Researcher: The target is a bacterial DUF4160 domain-containing protein, possibly just one domain of it, and the binder is a nanobody.

Target: MPTVFQIGPYRFLFYASDGDEPIHIHVKREDNMAKFWIHPIRLAFNIGFSPHELRDIEKLIEENKTHVERKWNEFFGRC

Starting nanobody: QVQLVESGGGVVQAGGSLRLSCAASGSTDNIVVMAWYRQAPGNVRRLVAAISGSGRYTNYEDSVRGRFTISRDNAENTVSLQMNSLKPEDTAIYYCNVLLDDEGSDIGLDSWGQGTQVTVSS

Predicted structure:
């Protein structure tokens, strides 16, 4: 399960080399992919999502920010 | 596992054109994004252009919009970057990147090329 979490059709995940960058999360739906920075929450890039979907995704990230931070540290933090 | 080989870099005068190519090999069925990044000396690597795995959607950095065109050849598993009206500030090492979808693992896989130098002289 490569998913940090899934809400409706949106799957939120990390990639293996992400740990070299500031904290961020990817979101995927079908052919669509976007990347959001977390500190602060801000769109990094978008492939295919509509502006309405991006606003909805941003709200979902805001609501789950602490969970994203915890999972990032699990995958990329120093032990 | 996807291996990436970039080609097409070189030296060109301002106003000129170059076409970069990136050939993907290995397990290419899961590619969801193919992209070109660039890194100028003393700067971080940043996105130039991206294309979805289907080829349906593209995105461009503002500074290259209208000058660069990303395209994908699905039969060849190749992504290209056509660079027109080149400027000295386009000088950088250009890297090919792919993002893969693997629903069976805890973390997604990505791959990077070794980079190809583009130098635009005034």
């Amino acid at each position: 399960m490569p998913t940090v979490f899934q809400i409706g059709p949106y799957r939120f995940l990390f990639y293996a080399s992400d740990g070299d960058e500031p904290i961020h999360i990817h979101v995927k739906r079908e052919d669509n992919m976007a990347k959001f920075w977390i500190h602060p929450i801000r769109l990094a890039f978008n492939i295919g999502f509509s502006p309405h979907e991006l606003r909805d995704i941003e709200k979902l990230i805001e609501e789950n920010k602490t969970h994203v931070e915890r999972k990032w540290n699990e995958f990329f933090g120093r032990c | 596992q996807v291996q990436l080989v970039e080609s097409g870099g070189g030296v060109v005068q301002a106003g000129g054109s170059l076409r970069l190519s990136c050939a993907a090999s290995g397990s290419t069925d899961n590619i969801v994004v193919m992209a070109w990044y660039r890194q100028a000396p003393g700067n971080v690597r940043r996105l130039v252009a991206a294309i979805s795995g289907s080829g349906r959607y593209t995105n461009y950095e503002d500074s290259v919009r209208g000058r660069f065109t990303i395209s994908r050849d699905n039969a060849e598993n190749t992504v290209s970057l056509q660079m027109n009206s080149l400027k000295p500030e386009d000088t950088a090492i250009y890297y090919c990147n792919v993002l893969l979808d693997d629903e069976g693992s805890d973390i997604g896989l990505d791959s990077w090329g070794q980079g190809t130098q583009v130098t635009v002289s005034s």

Where is the site?

Modeller: Numbering each chain sequentially, without an antibody scheme, it spans the target's strand residues Arg11, Lys28, Met33, Phe45 and Ile47, loop residues Phe14 to Ser17 and Asp31, and helical Phe75 and Phe76. All structures and outcomes here are predictions, with no experiment behind them.

Researcher: The binder's CDR3 Ser105 only grazes target Met1 and Pro2. Tell me what p.Ser105Phe does to affinity.

Modeller: It leaves predicted affinity about unchanged. The ring also just brushes those residues, so it probably buries little surface. The starting nanobody remains the template, the best design so far, on which each mutant is built.

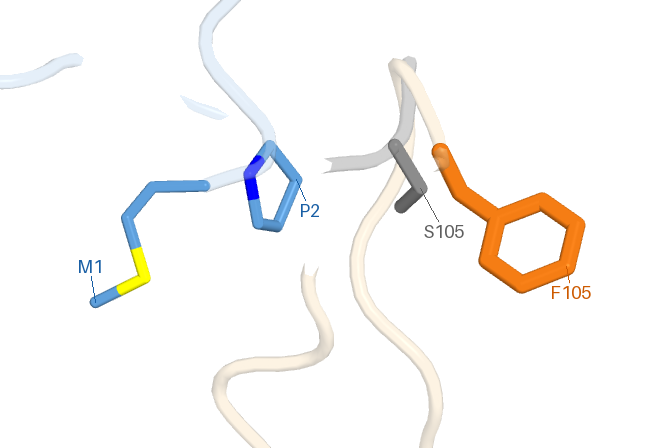
p.Ser105Phe beside target Met1 and Pro2, with the old side chain gray, the new one orange and target residues blue. Each close-up shows one of several predicted models, with close polar atoms joined by dashes; the discussion ignores those that don't recur across predictions.

Researcher: In CDR1, Val32 rests on target Lys28, and Val33 on target Met33. How would p.Val32Ala + p.Val33Leu change the interaction?

Modeller: It is predicted to strengthen it, and this mutant becomes the template. Ala32 keeps its contact, while Leu33 reaches target Met33, Phe45 and Ile47. Binder Gly53 and Ser54 gain backbone hydrogen bonds to target Asp31, and binder Leu99 meets target Met33. Leucine plausibly covers the hydrophobic strands better, though neither edit is isolated.

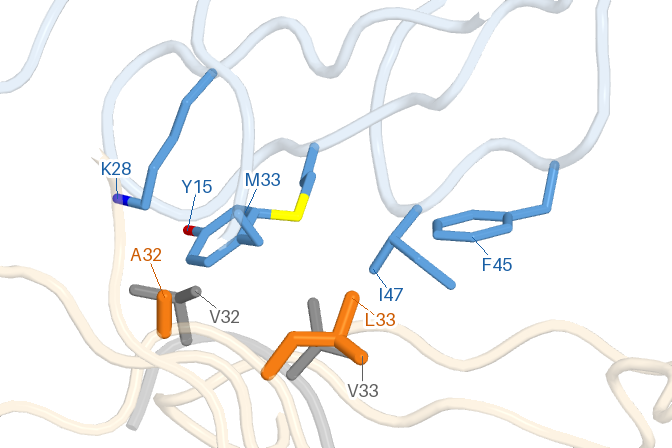
p.Val32Ala + p.Val33Leu with target Lys28, Met33, Phe45 and Ile47.

Researcher: CDR2 Tyr57 lies against target Asp31, Ile47 and Gly48. Is p.Tyr57Lys a help, a hindrance or neither?

Modeller: Neither, really, as modelled, so the template stays. Lysine keeps target Ile47 and hydrogen-bonds to target Asn32, perhaps offsetting the lost ring packing.

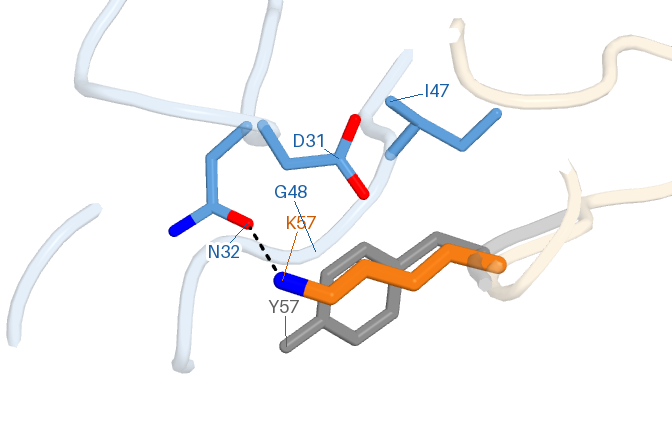
p.Tyr57Lys with target Asp31, Asn32, Ile47 and Gly48.

Researcher: CDR2 Gly53 bonds through its backbone to target Asp31, and CDR3 Asp101 forms salt bridges with target Arg11 and Lys28. What does p.Gly53Asn + p.Asp101Pro do to affinity?

Modeller: It lowers predicted affinity sharply. The mutant cannot be placed reliably, so there are no contacts to interpret. Proline removes a charge and constrains the backbone, but losing glycine could also matter.

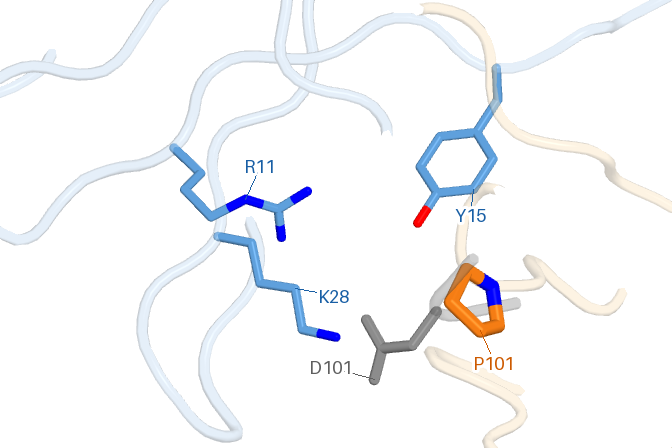
p.Asp101Pro with target Arg11, Tyr15 and Lys28.

Researcher: The template's Leu33 covers target Met33, Phe45 and Ile47. How would p.Leu33Trp change the interaction?

Modeller: It would weaken it, by prediction. Tryptophan touches the same residues, but binder Ala32 leaves target Lys28 and binder Gly53 loses its bond to target Asp31. The bulky ring may displace the neighbouring loops.

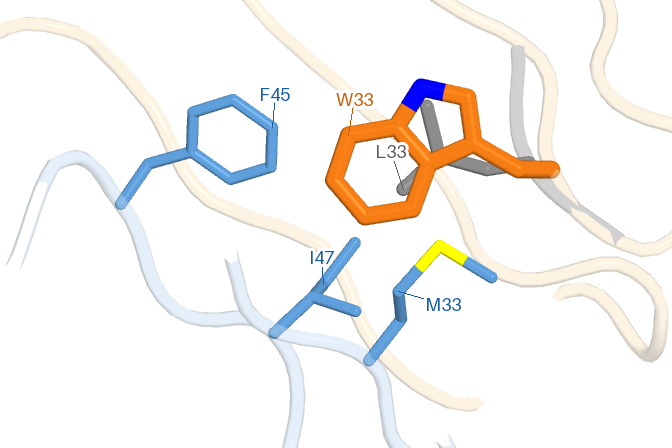
p.Leu33Trp with target Met33, Phe45 and Ile47.

Researcher: CDR3 Gly108 pairs backbone to backbone with target Phe14 and Ala16, while binder Asp110 touches target Tyr15 and hydrogen-bonds to Ser17. Your verdict on p.Gly108Ile + p.Asp110Leu?

Modeller: A large predicted hindrance, with no trustworthy bound arrangement. Branched isoleucine might obstruct the backbone pairing, and leucine's side chain cannot hydrogen-bond, but their effects can't be separated.

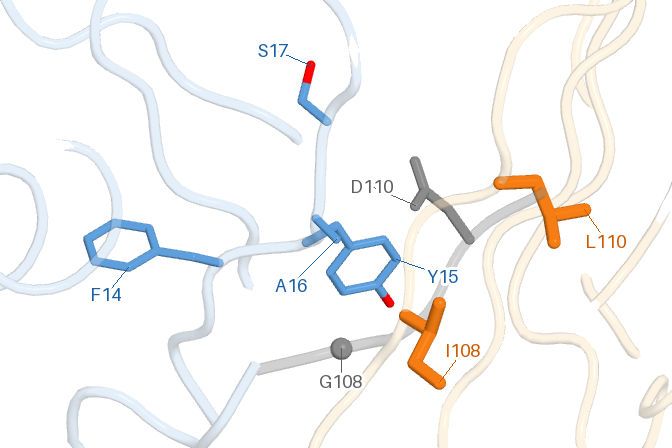
p.Gly108Ile + p.Asp110Leu with target Phe14 to Ser17.

Researcher: CDR2 Asn59 bonds to the backbone of target Asn46, and CDR3 Leu99 sits against target Tyr15 and Met33. Tell me what p.Asn59Gln + p.Leu99Tyr does to affinity.

Modeller: It lowers computed affinity. Both positions keep their partners, but binder Leu100 loses its backbone hydrogen bond to target Tyr15. The ring may shift CDR3, though glutamine could contribute.

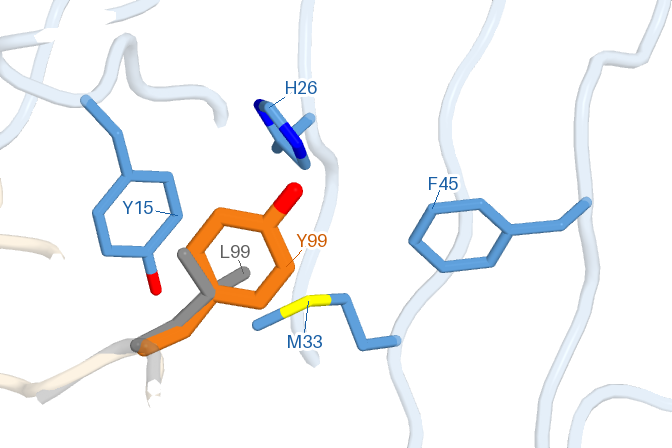
p.Leu99Tyr with target Tyr15, His26, Met33 and Phe45.

Researcher: CDR2 Ser52 hydrogen-bonds to target Asp31, and binder Asp110 to target Ser17. How would p.Ser52Gly + p.Asp110Lys change the interaction?

Modeller: It is expected to weaken it. Lys110 forms salt bridges with target Asp18 and Glu21 but gives up Ser17. Gly52 only skims target Ile47, and binder positions 52 to 54 lose hydrogen bonds to target Asp31. The new charge pairs apparently don't repay those losses.

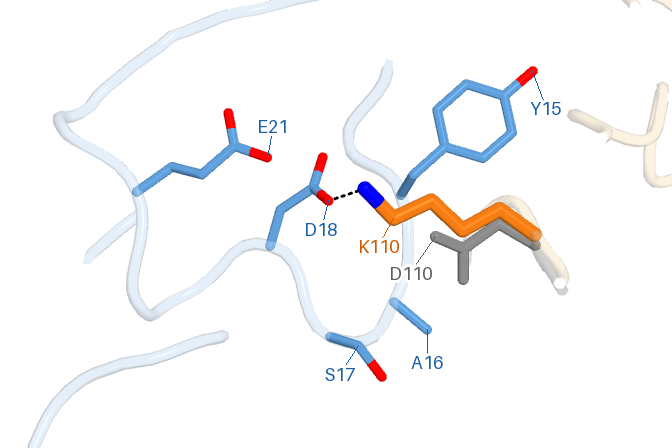
p.Asp110Lys with target Tyr15, Ser17, Asp18 and Glu21.

Researcher: Back to binder Leu33, on target Met33, Phe45 and Ile47. Does p.Leu33Lys help, hinder or do neither?

Modeller: It hinders predicted binding. Lysine reaches the same residues, so the likely cost is putting a charge on a hydrophobic patch.

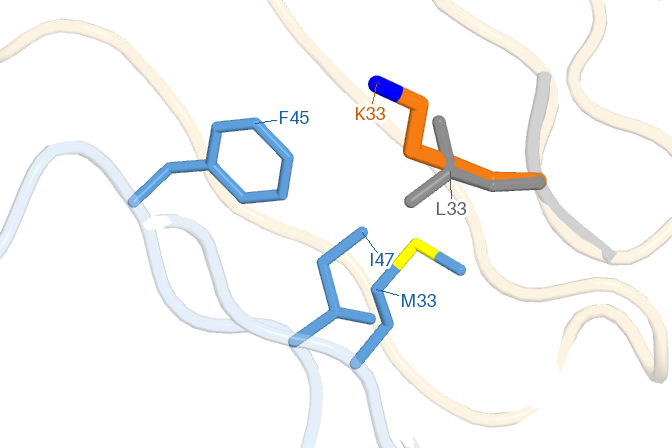
p.Leu33Lys with target Met33, Phe45 and Ile47.

Researcher: In CDR3, Asp102 hardly reaches target Pro2, and Gly108 pairs with target Phe14 and Ala16. What does p.Asp102Met + p.Gly108Ala do to affinity?

Modeller: It leaves modelled affinity about the same, so neither edit is kept. Both new residues contact target Pro2, and Ala108 adds target Tyr15 while preserving the backbone pairing. A methyl group seems to fit, but the extra packing brings no clear gain.

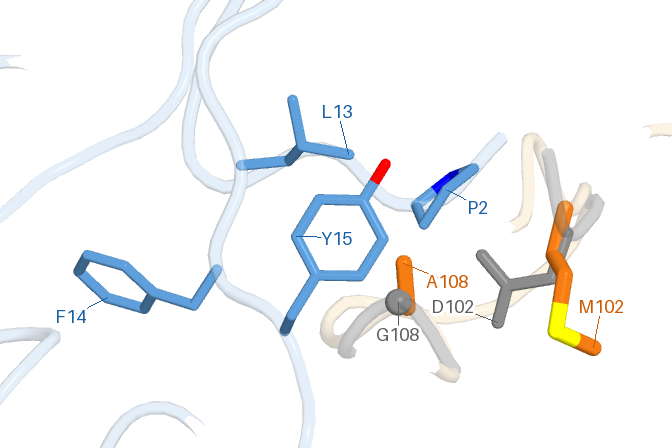
p.Asp102Met + p.Gly108Ala with target Pro2, Phe14 and Tyr15.

Researcher: Binder Ala32 touches target Lys28, and binder Asp110 engages target Tyr15 and Ser17. How would p.Ala32Trp + p.Asp110Tyr change the interaction?

Modeller: It would greatly weaken it, as predicted. Trp32 spreads over target Lys28, Glu30, Asp31 and Met33. Tyr110 lies along target Tyr15 to Ser17, bonding to His26 instead of Ser17. However, binder Leu33 loses target Met33, and CDR2 loses its backbone bonds to target Asp31. Together the rings probably disturb the existing fit.

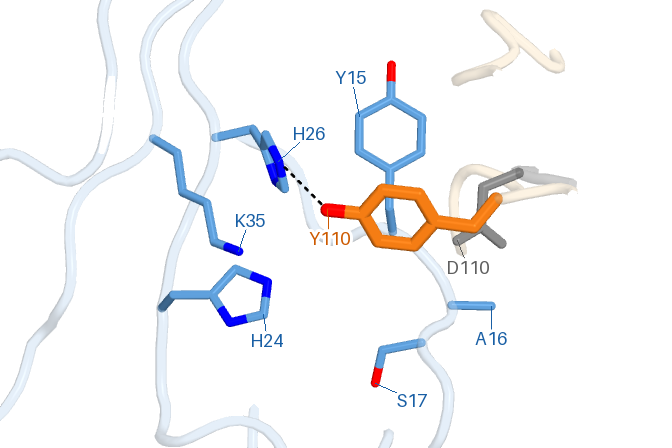
p.Asp110Tyr with target Tyr15, Ala16, Ser17 and His26.

Researcher: In CDR2, Ala50 meets target Ile47, and Ser54 bonds to target Asp31 through backbone and side chain. Your verdict on p.Ala50Lys + p.Ser54His?

Modeller: A major hindrance in the prediction. Lys50 contacts target Phe45, which binder framework Leu47 loses. His54 leans on target Asp31, keeping only the backbone bond, and binder Asp110 leaves target Tyr15. Either a charge on the hydrophobic patch or the missing hydroxyl could be responsible.

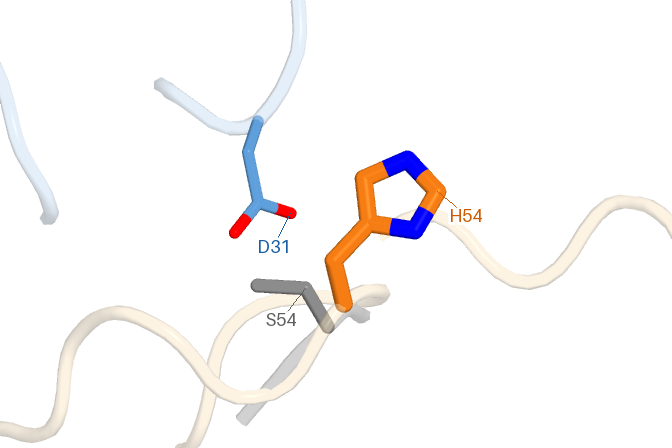
p.Ser54His with target Asp31.

Researcher: Binder Asp101 pairs with target Arg11 and Lys28. Tell me what p.Asp101Lys does to affinity.

Modeller: It lowers expected affinity. Lysine loses both salt bridges and merely grazes target Met1. Binder Ala32's contact and CDR2's backbone bonds to target Asp31 also go. This basic spot appears to want an acid.

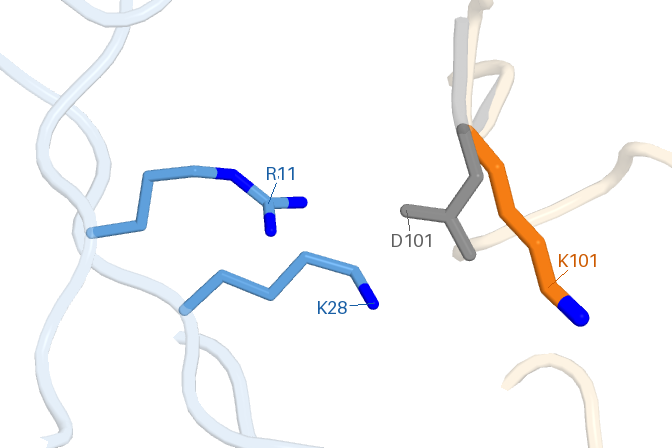
p.Asp101Lys with target Arg11 and Lys28.

Researcher: Binder Leu99 rests on target Tyr15 and Met33. How would p.Leu99Phe change the interaction?

Modeller: It would weaken the modelled interaction. The ring adds target His26, but binder Leu100 loses its bond to target Tyr15, and binder Ala32 and Asp101 lose packing against target Lys28. That bond also breaks in the Tyr99 mutant, suggesting that aromatic rings crowd this position.

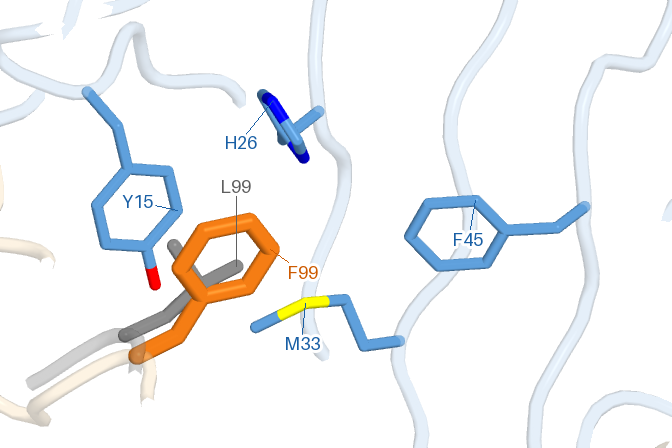
p.Leu99Phe with target Tyr15, His26, Met33 and Phe45.

Researcher: Binder Ser52 bonds to target Asp31, and CDR3 Ile107 nestles among target Tyr15, Ala16, Phe75 and Phe76. Is p.Ser52Asp + p.Ile107Leu a help, a hindrance or neither?

Modeller: A predicted hindrance. Asp52 touches target Ile47 but sits near the like-charged Asp31, and Leu107 trades target Tyr15 for Phe14. CDR2's backbone bonds to target Asp31 disappear, as does binder Ala32's contact. Repulsion is plausible, though the leucine may share the blame.

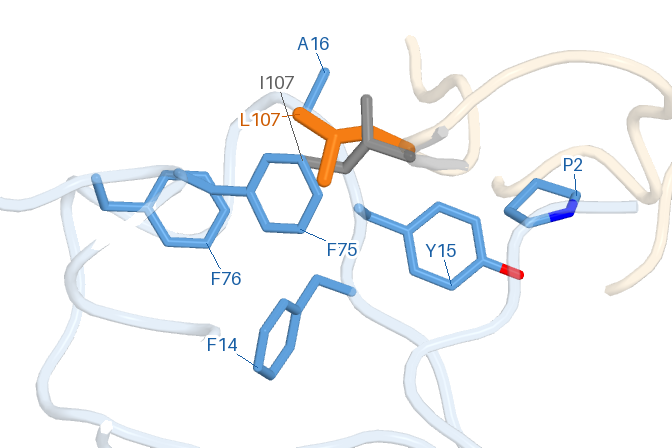
p.Ile107Leu with target Phe14, Tyr15, Ala16, Phe75 and Phe76.

Researcher: Binder Ala50 touches target Ile47, and binder Tyr57 covers target Asp31, Ile47 and Gly48. What does p.Ala50Leu + p.Tyr57Leu do to affinity?

Modeller: It raises predicted affinity, and both edits join the template. Leu50 reaches target Phe45 and Ile47, Leu57 retains target Asp31 and Ile47, and binder Arg56 gains a salt bridge with target Asp31. Binder Ala32's contact and the Gly53 and Ser54 backbone bonds are lost, so they seem dispensable. Fuller hydrophobic coverage may explain the gain, which belongs to the pair.

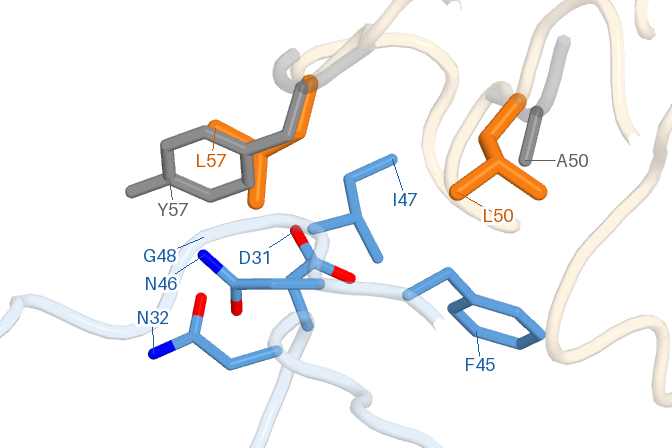
p.Ala50Leu + p.Tyr57Leu with target Asp31, Phe45, Ile47 and Gly48.

Researcher: CDR3 Leu109 lightly brushes target Tyr15 and Ala16. How would p.Leu109Lys change the interaction?

Modeller: It likely wouldn't change it, by prediction, and the template stands. Lysine only skims target Tyr15, so its charge probably stays in solvent.

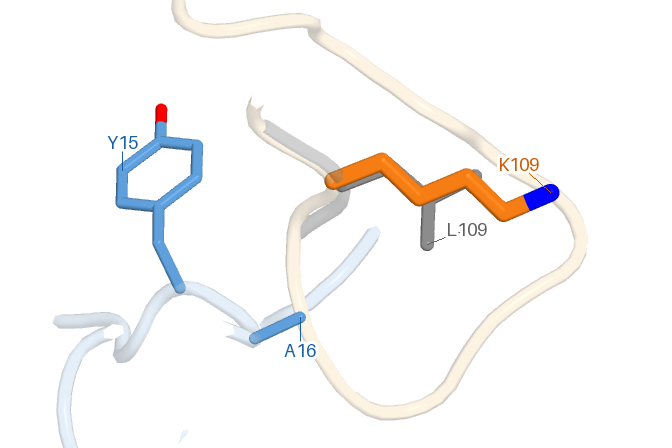
p.Leu109Lys with target Tyr15 and Ala16.

Researcher: Binder Asp110 contacts target Tyr15 and Ser17, bonding to that serine's backbone and side chain. Your verdict on p.Asp110Glu?

Modeller: A predicted help, and it enters the template. Glu110 still touches and hydrogen-bonds to target Ser17, and adds backbone pairing with target Ala16, despite approaching the like-charged Glu21. Binder Asp106 gains backbone pairing with target Thr3. Binder Asp101 trades packing on target Lys28 for Pro2 and bonds to Tyr15, while binder Ile107 leaves target Tyr15 and Ala16. The longer acid may let CDR3 settle into better backbone alignment.

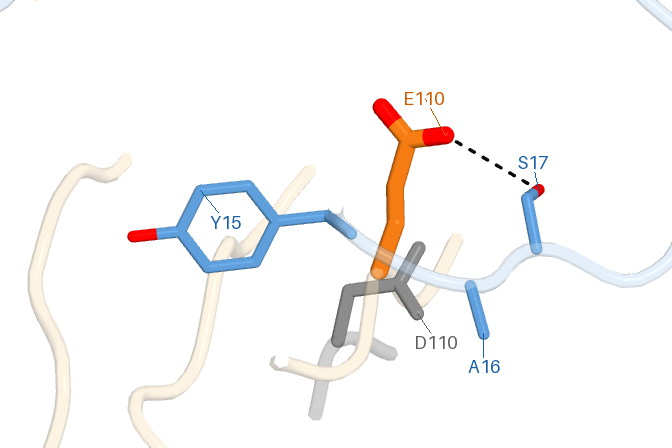
p.Asp110Glu with target Tyr15, Ala16 and Ser17.

Researcher: Which design is best overall?

Modeller: The one carrying p.Val32Ala + p.Val33Leu + p.Ala50Leu + p.Tyr57Leu + p.Asp110Glu. It is predicted to bind far better than the start, with a confidently modelled interface.

Its sequence: QVQLVESGGGVVQAGGSLRLSCAASGSTDNIALMAWYRQAPGNVRRLVALISGSGRLTNYEDSVRGRFTISRDNAENTVSLQMNSLKPEDTAIYYCNVLLDDEGSDIGLESWGQGTQVTVSS

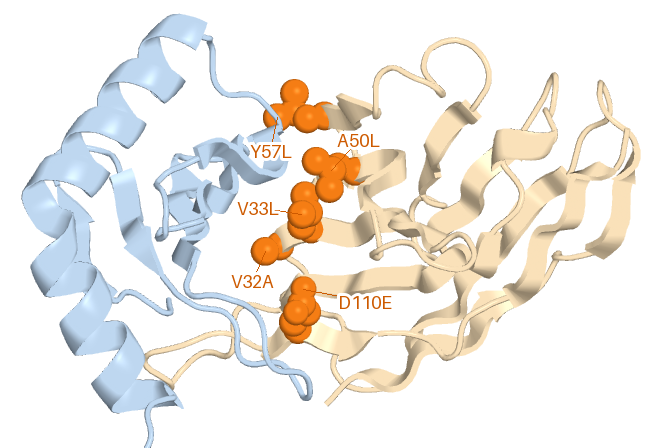
The final complex, with the target pale blue, the binder pale orange and side chains that differ from the start as orange spheres.

Researcher: What does this target want from a binder?

Modeller: The predictions favor medium aliphatic side chains over target Met33, Phe45 and Ile47, supplied by leucines at binder positions 33, 50, 57 and 99, although 57 also tolerates tyrosine or lysine. They favor small hydrogen-bond donors at binder 52 and 54 facing target Asp31, and an acid at binder 101 facing target Lys28. Further along CDR3, they favor Ile107 against the target's phenylalanines, glycine or alanine at 108 for backbone pairing, and glutamate at 110 beside target Ser17.

They disfavor aromatic rings at binder 33 and 99, and lysine at 33 or 101. From paired edits only, they also caution against lysine at 50, an acid at 52, bulk at 32 or 108, and removing the acid at 110. The edits at peripheral 105 and 109 make little predicted difference.